Mutating a nanobody against a Halocatena PH domain-containing protein

The target is a PH domain-containing protein from Halocatena: MLIWSREINADDIDVWIAALRSEDEESWEVELEPIVRTTLLAMAASDATYTGKDLYRVFHSPVRRRQFISDERDESTVSGRSMIELSMVDESTYSRLASRVLSCFRSSTGHTPSSSHRGGRAS

The starting nanobody, numbered sequentially rather than by an antibody scheme: QVQLVESGGGLVQPGGSLRLSCAASRSISDTYVIGWYRQAPGKERESVASHIGNNLIVYADSVKGRFTISRDNAKNTVYLQMNSLKPEDTAVYYCTTGSESEPRVSWGQGTQVTVSS

The predicted pose of the binder on its target:
């Protein structure tokens, strides 16, 4: 189960990809999987903590995406080097991915990611 | 660790074509990223063309429509077909690969491409 606030780690990557594909399997484009996998690998390998909310933000916002790419770029590692390739992907592709992530969380939780303040919020 | 050997570079006139090859020492079928980078004198290394996860191909804007990356997994070889070459394509071209299970990337030694009239 995908949880908006769940930390992203390497064990979750295939679960995330399967969930995003399942939202509309018939329209799943083959190039979407490597983009999602690249992003999740970098998030999982980072010293920074990333969640499903961050995945949405990176796909939805060009500004946040550019910052993520800059923060996680590392020419010595597979995930860090792949940040360059994420900058070369068309904006329309990211827009479609952001829509899938949002729909995935709406389907799973019944809440929009931006409006949920119900119980379990840590302070 | 995979060993990579680039070949096919050389001197060519503007408008000409070259095909670069990158031979890998073992299977590339499970590689996560495979691509071509280049570095001109005094400049940072830049990505030219990459396969990501077998299904995504990306190109730098400066080479779109002129360069084509391809791979032959049976021969463990990656290619870069370069057409309509320009003097600004002059650089050392490097092949690179990486997999999900190997955190370090592999680089070849590079092959020189010189486009000059």
């Amino acid at each position: 189960m995908l949880i908006w606030s769940r930390e992203i780690n390497a064990d979750d990557i295939d679960v995330w990809i399967a969930a995003l594909r399942s939202e509309d399997e018939e329209s799943w484009e083959v190039e979407l999987e490597p983009i999602v996998r690249t992003t999740l690998l970098a998030m999982a390998a980072s010293d920074a903590t990333y969640t499903g909310k961050d995945l949405y933000r990176v796909f939805h916002s060009p500004v946040r995406r550019r910052q993520f790419i800059s923060d996680e770029r590392d020419e010595s590692t597979v995930s860090g080097r792949s940040m360059i390739e994420l900058s070369m992907v068309d904006e329309s592709t990211y827009s479609r991915l952001a829509s899938r992530v949002l729909s995935c969380f709406r389907s799973s939780t019944g809440h929009t990611p931006s409006s949920s303040h119900r119980g379990g919020r840590a302070s | 660790q995979v060993q990579l050997v680039e070949s096919g570079g050389g001197l060519v006139q503007p408008g000409g074509s070259l095909r670069l090859s990158c031979a890998a020492s073992r299977s590339i079928s499970d590689t996560y990223v495979i691509g071509w980078y280049r570095q001109a004198p005094g400049k940072e290394r830049e990505s030219v063309a990459s396969h990501i996860g077998n299904n995504l191909i990306v190109y730098a804007d400066s080479v779109k429509g002129r360069f084509t990356i391809s791979r032959d997994n049976a021969k463990n070889t990656v290619y870069l077909q370069m057409n309509s070459l320009k003097p600004e394509d002059t650089a050392v071209y490097y092949c690179t690969t990486g997999s999900e299970s190997e955190p370090r990337v592999s680089w070849g030694q590079g092959t020189q491409v010189t486009v000059s009239s």

All structures and binding outcomes here come from prediction and scoring, not measurement.

Round 1. What happens when the binder takes Tyr32Val in CDR1, Ile52Val in CDR2 and Glu102Ile in CDR3?

Result: It is predicted to bind much more weakly, so the starting design remains the baseline. The variant cannot be placed reliably. Losing Tyr32's hydrogen bonds to target Pro34 and Thr38 may matter, but the mutations cannot be separated.

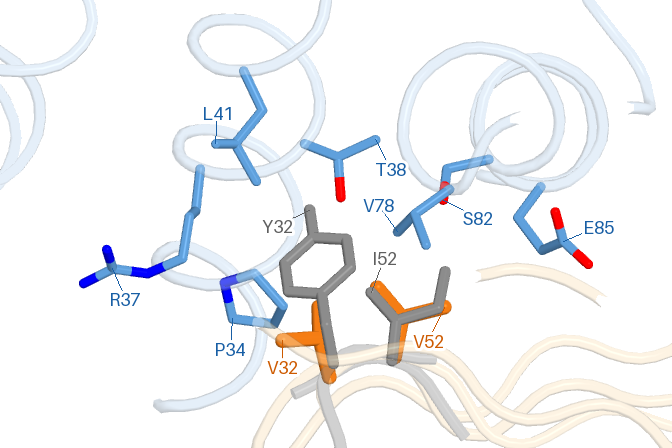
Tyr32Val and Ile52Val overlaid on the baseline pose near target Thr38 and Glu85, with old side chains gray, new ones orange and target residues blue. Each close-up shows one of several predicted models, with close polar atoms joined by dashes; the text counts only contacts that most of the models share.

Round 2. How does Leu56Tyr in CDR2 fare?

Result: It is expected to enhance affinity and joins the baseline. Leucine rests against target Pro34, whereas tyrosine reaches target Leu32, Ile35 and Val89 and hydrogen-bonds to Thr93. A ring tipped with a hydroxyl seems to suit this hydrophobic patch with its polar edge.

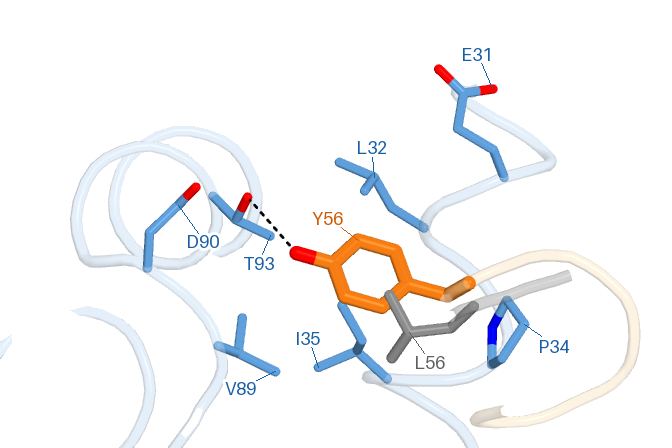
Leu56Tyr with target Leu32, Ile35, Val89 and Thr93.

Round 3. What does Val33Arg in CDR1 do?

Result: It is computed to be unfavorable and is dropped. Valine touches target Glu85, but arginine lies against target Val78 and makes no salt bridge to the glutamate. A nearby opposite charge does not guarantee a pairing.

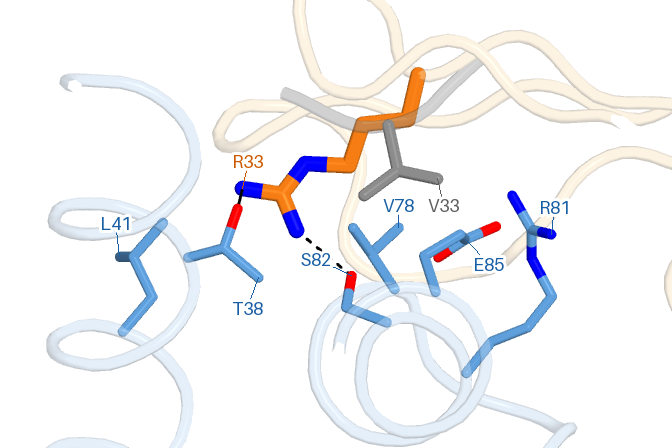
Val33Arg near target Val78, Arg81 and Glu85.

Round 4. What is the effect of Tyr32Leu in CDR1?

Result: The design is predicted to bind much more tightly and becomes the baseline. Leucine gives up a hydrogen bond to the backbone of target Ser79, keeps target Leu41 and Val78, and meets Arg37 in place of Thr38. This largely nonpolar surface probably accommodates a branched aliphatic side chain better than a long phenol.

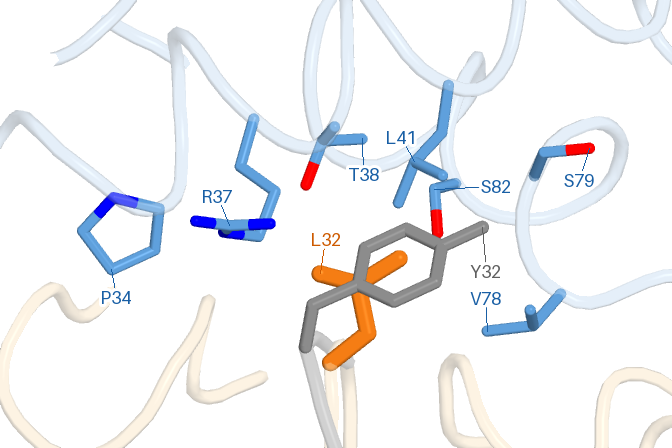
Tyr32Leu among target Arg37, Thr38, Leu41 and Val78.

Round 5. How do Thr96Gln, Glu100Ile and Pro103Ile, all in CDR3, perform together?

Result: They are expected to hurt greatly and are discarded. Thr96's hydrogen bond to target Arg81 and Glu100's salt bridge to target Arg37 both disappear, while position 103 keeps its backbone hydrogen bond to target Val78. Depriving the arginines of polar partners is a plausible cause, though no mutation is tested alone.

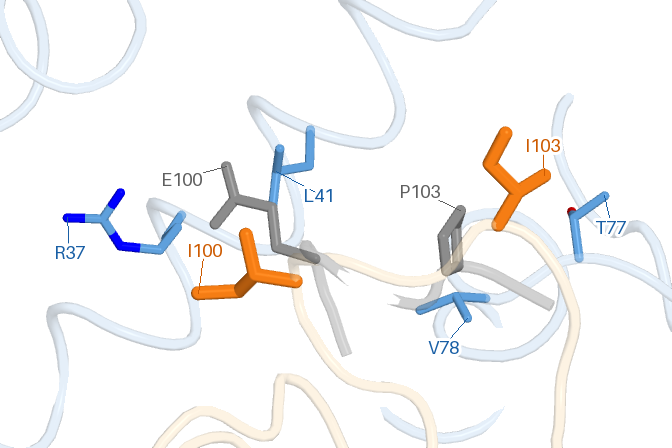
Pro103Ile and Glu100Ile beside target Arg37, Leu41 and Val78.

Round 6. What follows from Val33Ile in CDR1?

Result: Predicted binding is about the same, and the baseline keeps valine. Isoleucine still touches target Glu85, though no longer Ser82. The extra carbon appears to be tolerated without adding anything useful.

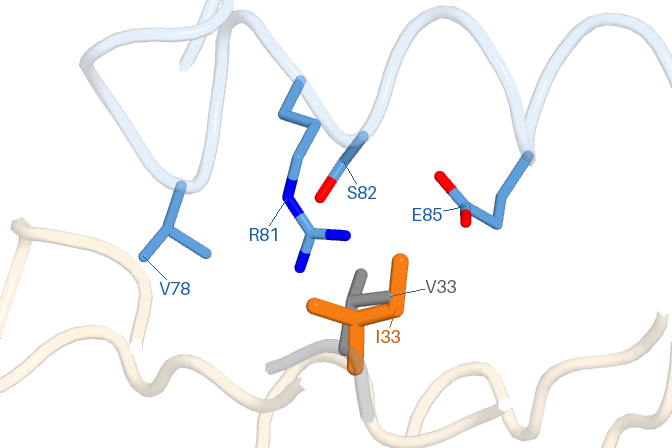
Val33Ile next to target Ser82 and Glu85.

Round 7. How does the binder respond to Gly53Ala in CDR2?

Result: The mutation is expected to reduce affinity sharply, so glycine stays. Alanine presses against target Pro34, which glycine only grazes, but binder Tyr56 loses target Leu32 and binder Val105 loses its backbone hydrogen bond to target Ser76. Even a methyl group may shift the binder or strain the loop.

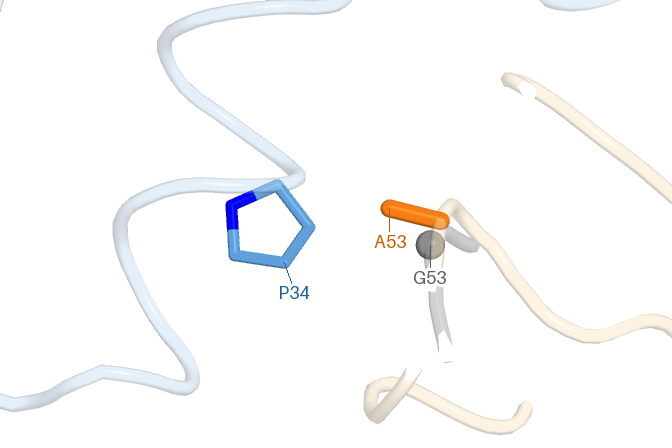
Gly53Ala beside target Pro34.

Round 8. What about Arg104Asn in CDR3?

Result: It is far inferior by the score and is not kept. No dependable binding pose emerges. Arg104 only brushes target Ser76, so its contacts do not explain the outcome.

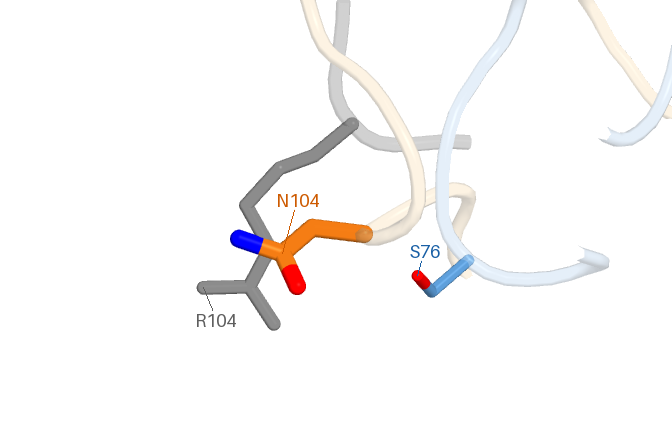
Arg104Asn superimposed on the baseline pose near target Ser76.

Round 9. What comes of Ile52Phe and Asn55Thr in CDR2 with Glu102Asp in CDR3?

Result: The combination is computed to be favorable, and all three enter the baseline. Phenylalanine retains isoleucine's contacts with target Pro34, Ile35 and Glu85 and extends to Thr38, Leu86 and Val89, apparently filling space between helices. Binder Thr55 gains a hydrogen bond to the backbone of target Glu31, while position 102 has no lasting contact before or after. The CDR2 mutations are the likelier contributors, but neither is isolated.

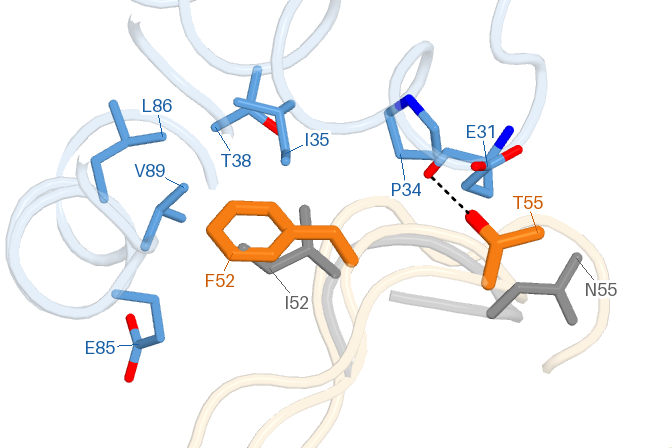
Ile52Phe and Asn55Thr with target Glu31, Ile35, Leu86 and Val89.

Round 10. How does Gly53Phe in CDR2 compare with the baseline?

Result: Binding is predicted to be far weaker, and the mutation is rejected. The complex cannot be modelled with confidence. As with alanine, there may be too little room beside target Pro34, or the loop may need glycine's flexibility.

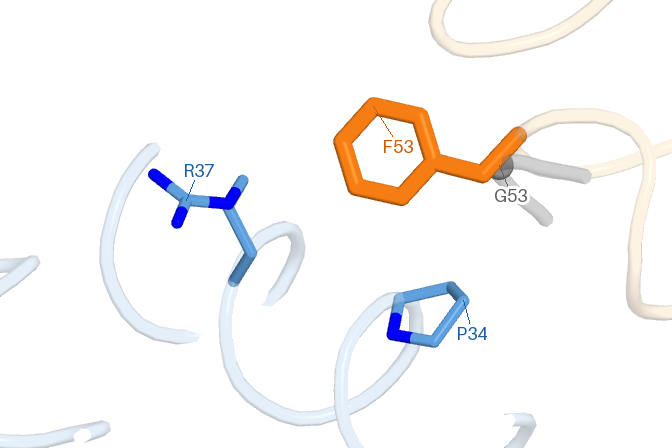
Gly53Phe near target Pro34 and Arg37.

Round 11. What does Val105His in CDR3 change?

Result: It is computed to be strongly unfavorable, so valine remains. Histidine hydrogen-bonds to target Arg81 and the backbone of Glu75, but loses valine's backbone bond to target Ser76 and its packing against Ser76 and Thr77. The new bonds apparently cannot replace a close fit along this target loop.

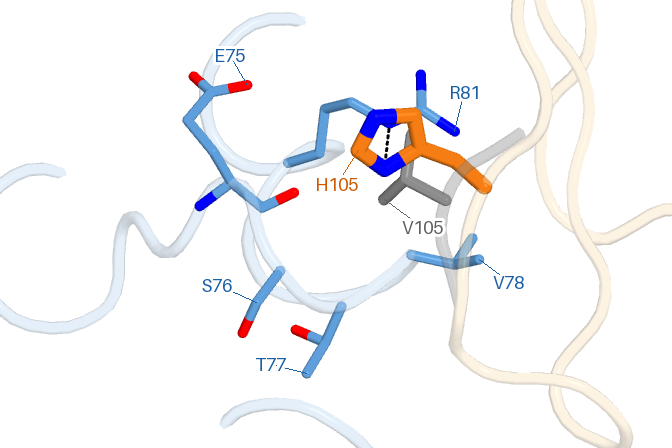
Val105His alongside target Glu75, Ser76, Thr77 and Arg81.

Round 12. What happens with Phe52Tyr, Gly53Ser and Val58Thr, all in CDR2?

Result: They are expected to reduce affinity greatly, and none is kept. No trustworthy pose is found. Hydroxyls may be unwelcome where Phe52 meets target Ile35 and Leu86 and where Val58 meets target Met88 and Val89, although replacing Gly53 could be enough by itself.

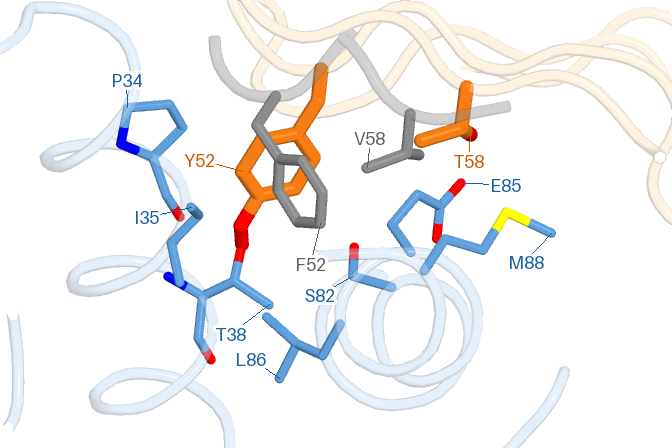
Phe52Tyr and Val58Thr overlaid on the baseline pose by target Ile35, Leu86 and Met88.

Round 13. How does Leu32Tyr, restoring the original CDR1 residue, fare in the current baseline?

Result: It is predicted to bind much more weakly, and leucine stays. Tyrosine hydrogen-bonds to the backbone of target Pro34 and Thr38 but lacks leucine's contacts with target Val78 and Ser79. Together with round 4, this suggests that shape matters more here than hydrogen bonding.

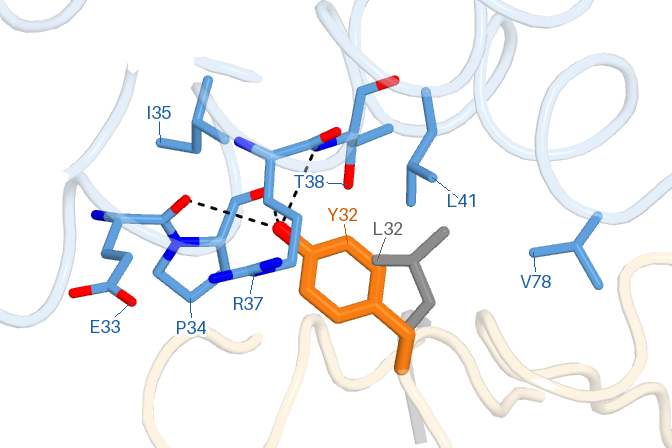
Leu32Tyr among target Pro34, Thr38, Leu41 and Val78.

Round 14. What is the joint effect of Thr55Ser, Tyr56Phe and Tyr59Gln in CDR2?

Result: The variant is far inferior by the score and is set aside. Serine loses the hydrogen bond to target Glu31, and phenylalanine, lacking a hydroxyl, loses the one to target Thr93. Position 59 hardly reaches target Met88 either way. The lost bonds may both matter, but their shares are unknown.

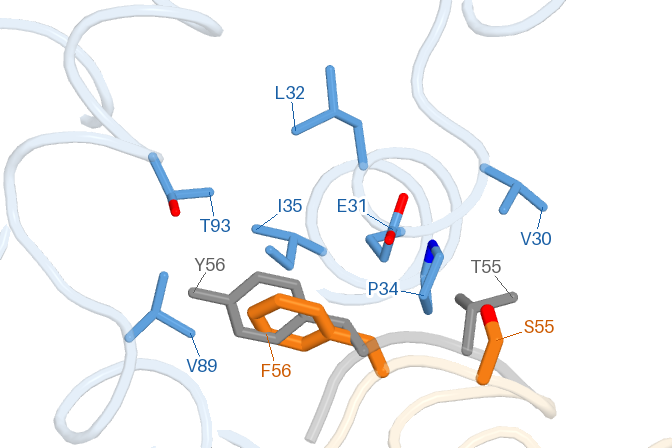
Tyr56Phe and Thr55Ser with target Glu31, Ile35, Val89 and Thr93.

Round 15. What do Gly53Ser in CDR2 and Gly98Arg and Val105Met in CDR3 do together?

Result: They are expected to hurt badly, leaving the baseline unchanged. The variant's placement is too uncertain to read contacts from. Positions 53 and 105 have already proved sensitive, so little can be concluded about position 98, which sits near target Val78 in the baseline.

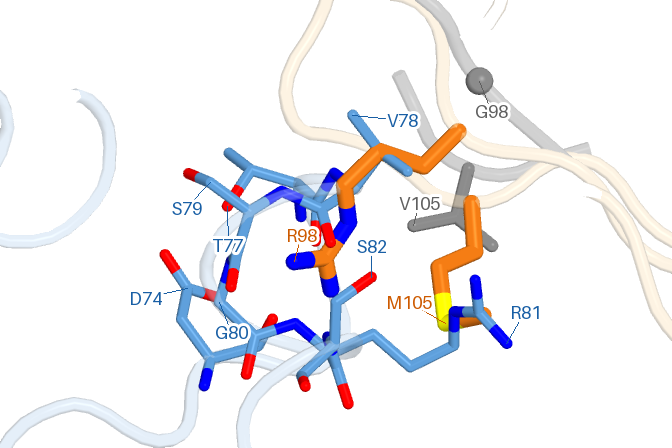
Val105Met and Gly98Arg superimposed on the baseline pose near target Thr77, Val78 and Arg81.

Round 16. How does the design respond to Leu32Tyr in CDR1 with Phe52Ile and Tyr56Leu in CDR2?

Result: These reversions are computed to be highly unfavorable and are not adopted. Position 52 retains only target Glu85, position 56 loses target Leu32, Val89 and Thr93, and position 32 loses target Ser79. Thinner packing probably outweighs the hydrogen bonds that binder Tyr32 regains.

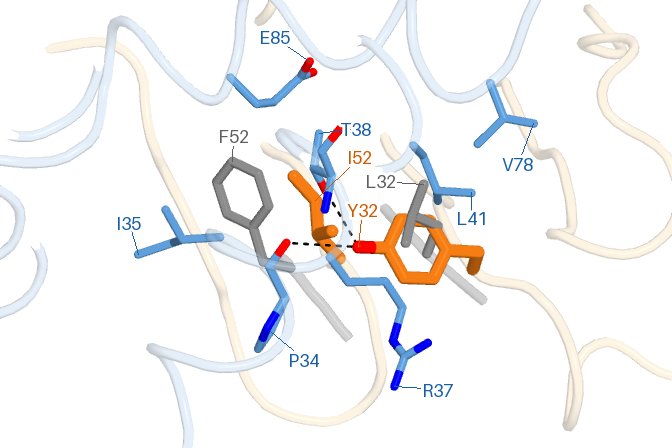
Leu32Tyr and Phe52Ile with target Pro34, Thr38, Val78 and Glu85.

Round 17. What follows from Phe52Asn in CDR2 with Gly98Pro and Arg104Ile in CDR3?

Result: Much weaker binding is predicted, and the baseline stands. No reliable complex emerges. Small, polar asparagine is unlikely to replace the ring against target Ile35, Leu86 and Val89, and proline may distort CDR3, but any of the three mutations could be responsible.

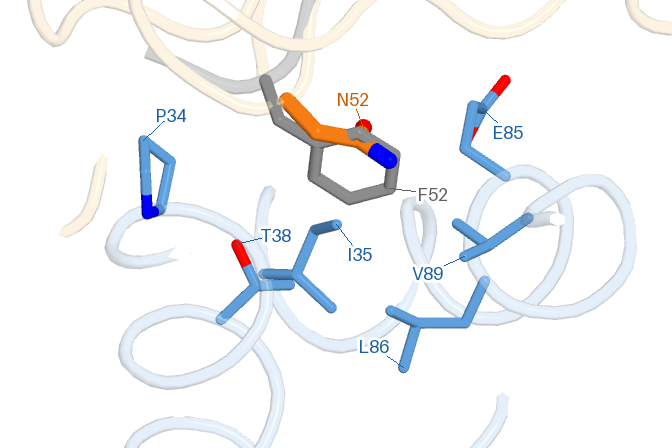
Phe52Asn overlaid on the baseline pose amid target Ile35, Leu86 and Val89.

The best design comes from round 9, carries Tyr32Leu, Ile52Phe, Asn55Thr, Leu56Tyr and Glu102Asp, and is predicted to bind much more tightly than the start, with a confidently modelled interface: QVQLVESGGGLVQPGGSLRLSCAASRSISDTLVIGWYRQAPGKERESVASHFGNTYIVYADSVKGRFTISRDNAKNTVYLQMNSLKPEDTAVYYCTTGSESDPRVSWGQGTQVTVSS

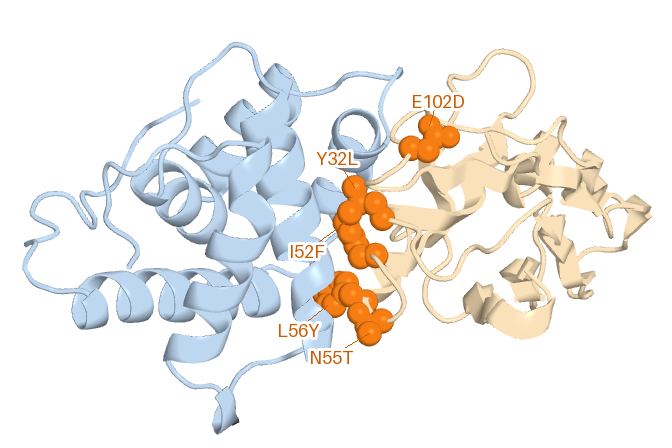
The final complex, with the target pale blue, the binder pale orange and side chains that differ from the start as orange spheres.

Against this target, the predictions favor well-fitted nonpolar side chains on the helices, with polar contacts around them. The clearest evidence supports leucine at binder position 32, against target Leu41 and Val78, and tyrosine at 56, spanning target Ile35, Val89 and Thr93. Phenylalanine at 52, between target Ile35 and Leu86, and threonine at 55, bonded to the backbone of target Glu31, are supported only in combination.

The favored design also keeps polar partners for the target's charges: binder Glu100 for target Arg37, framework Tyr37 for target Arg81 and Glu85, and framework Ser47 for target Glu85. Binder Pro103 and Val105 pair backbone to backbone with target Val78 and Ser76, while binder Val58 covers target Met88 and Val89. Position 33 accepts valine or isoleucine.

In the binder, the predictions argue against replacing Gly53, and against tyrosine at 32, arginine at 33, asparagine at 104 and histidine at 105. At positions 32 and 105 especially, they favor close packing over extra hydrogen bonds.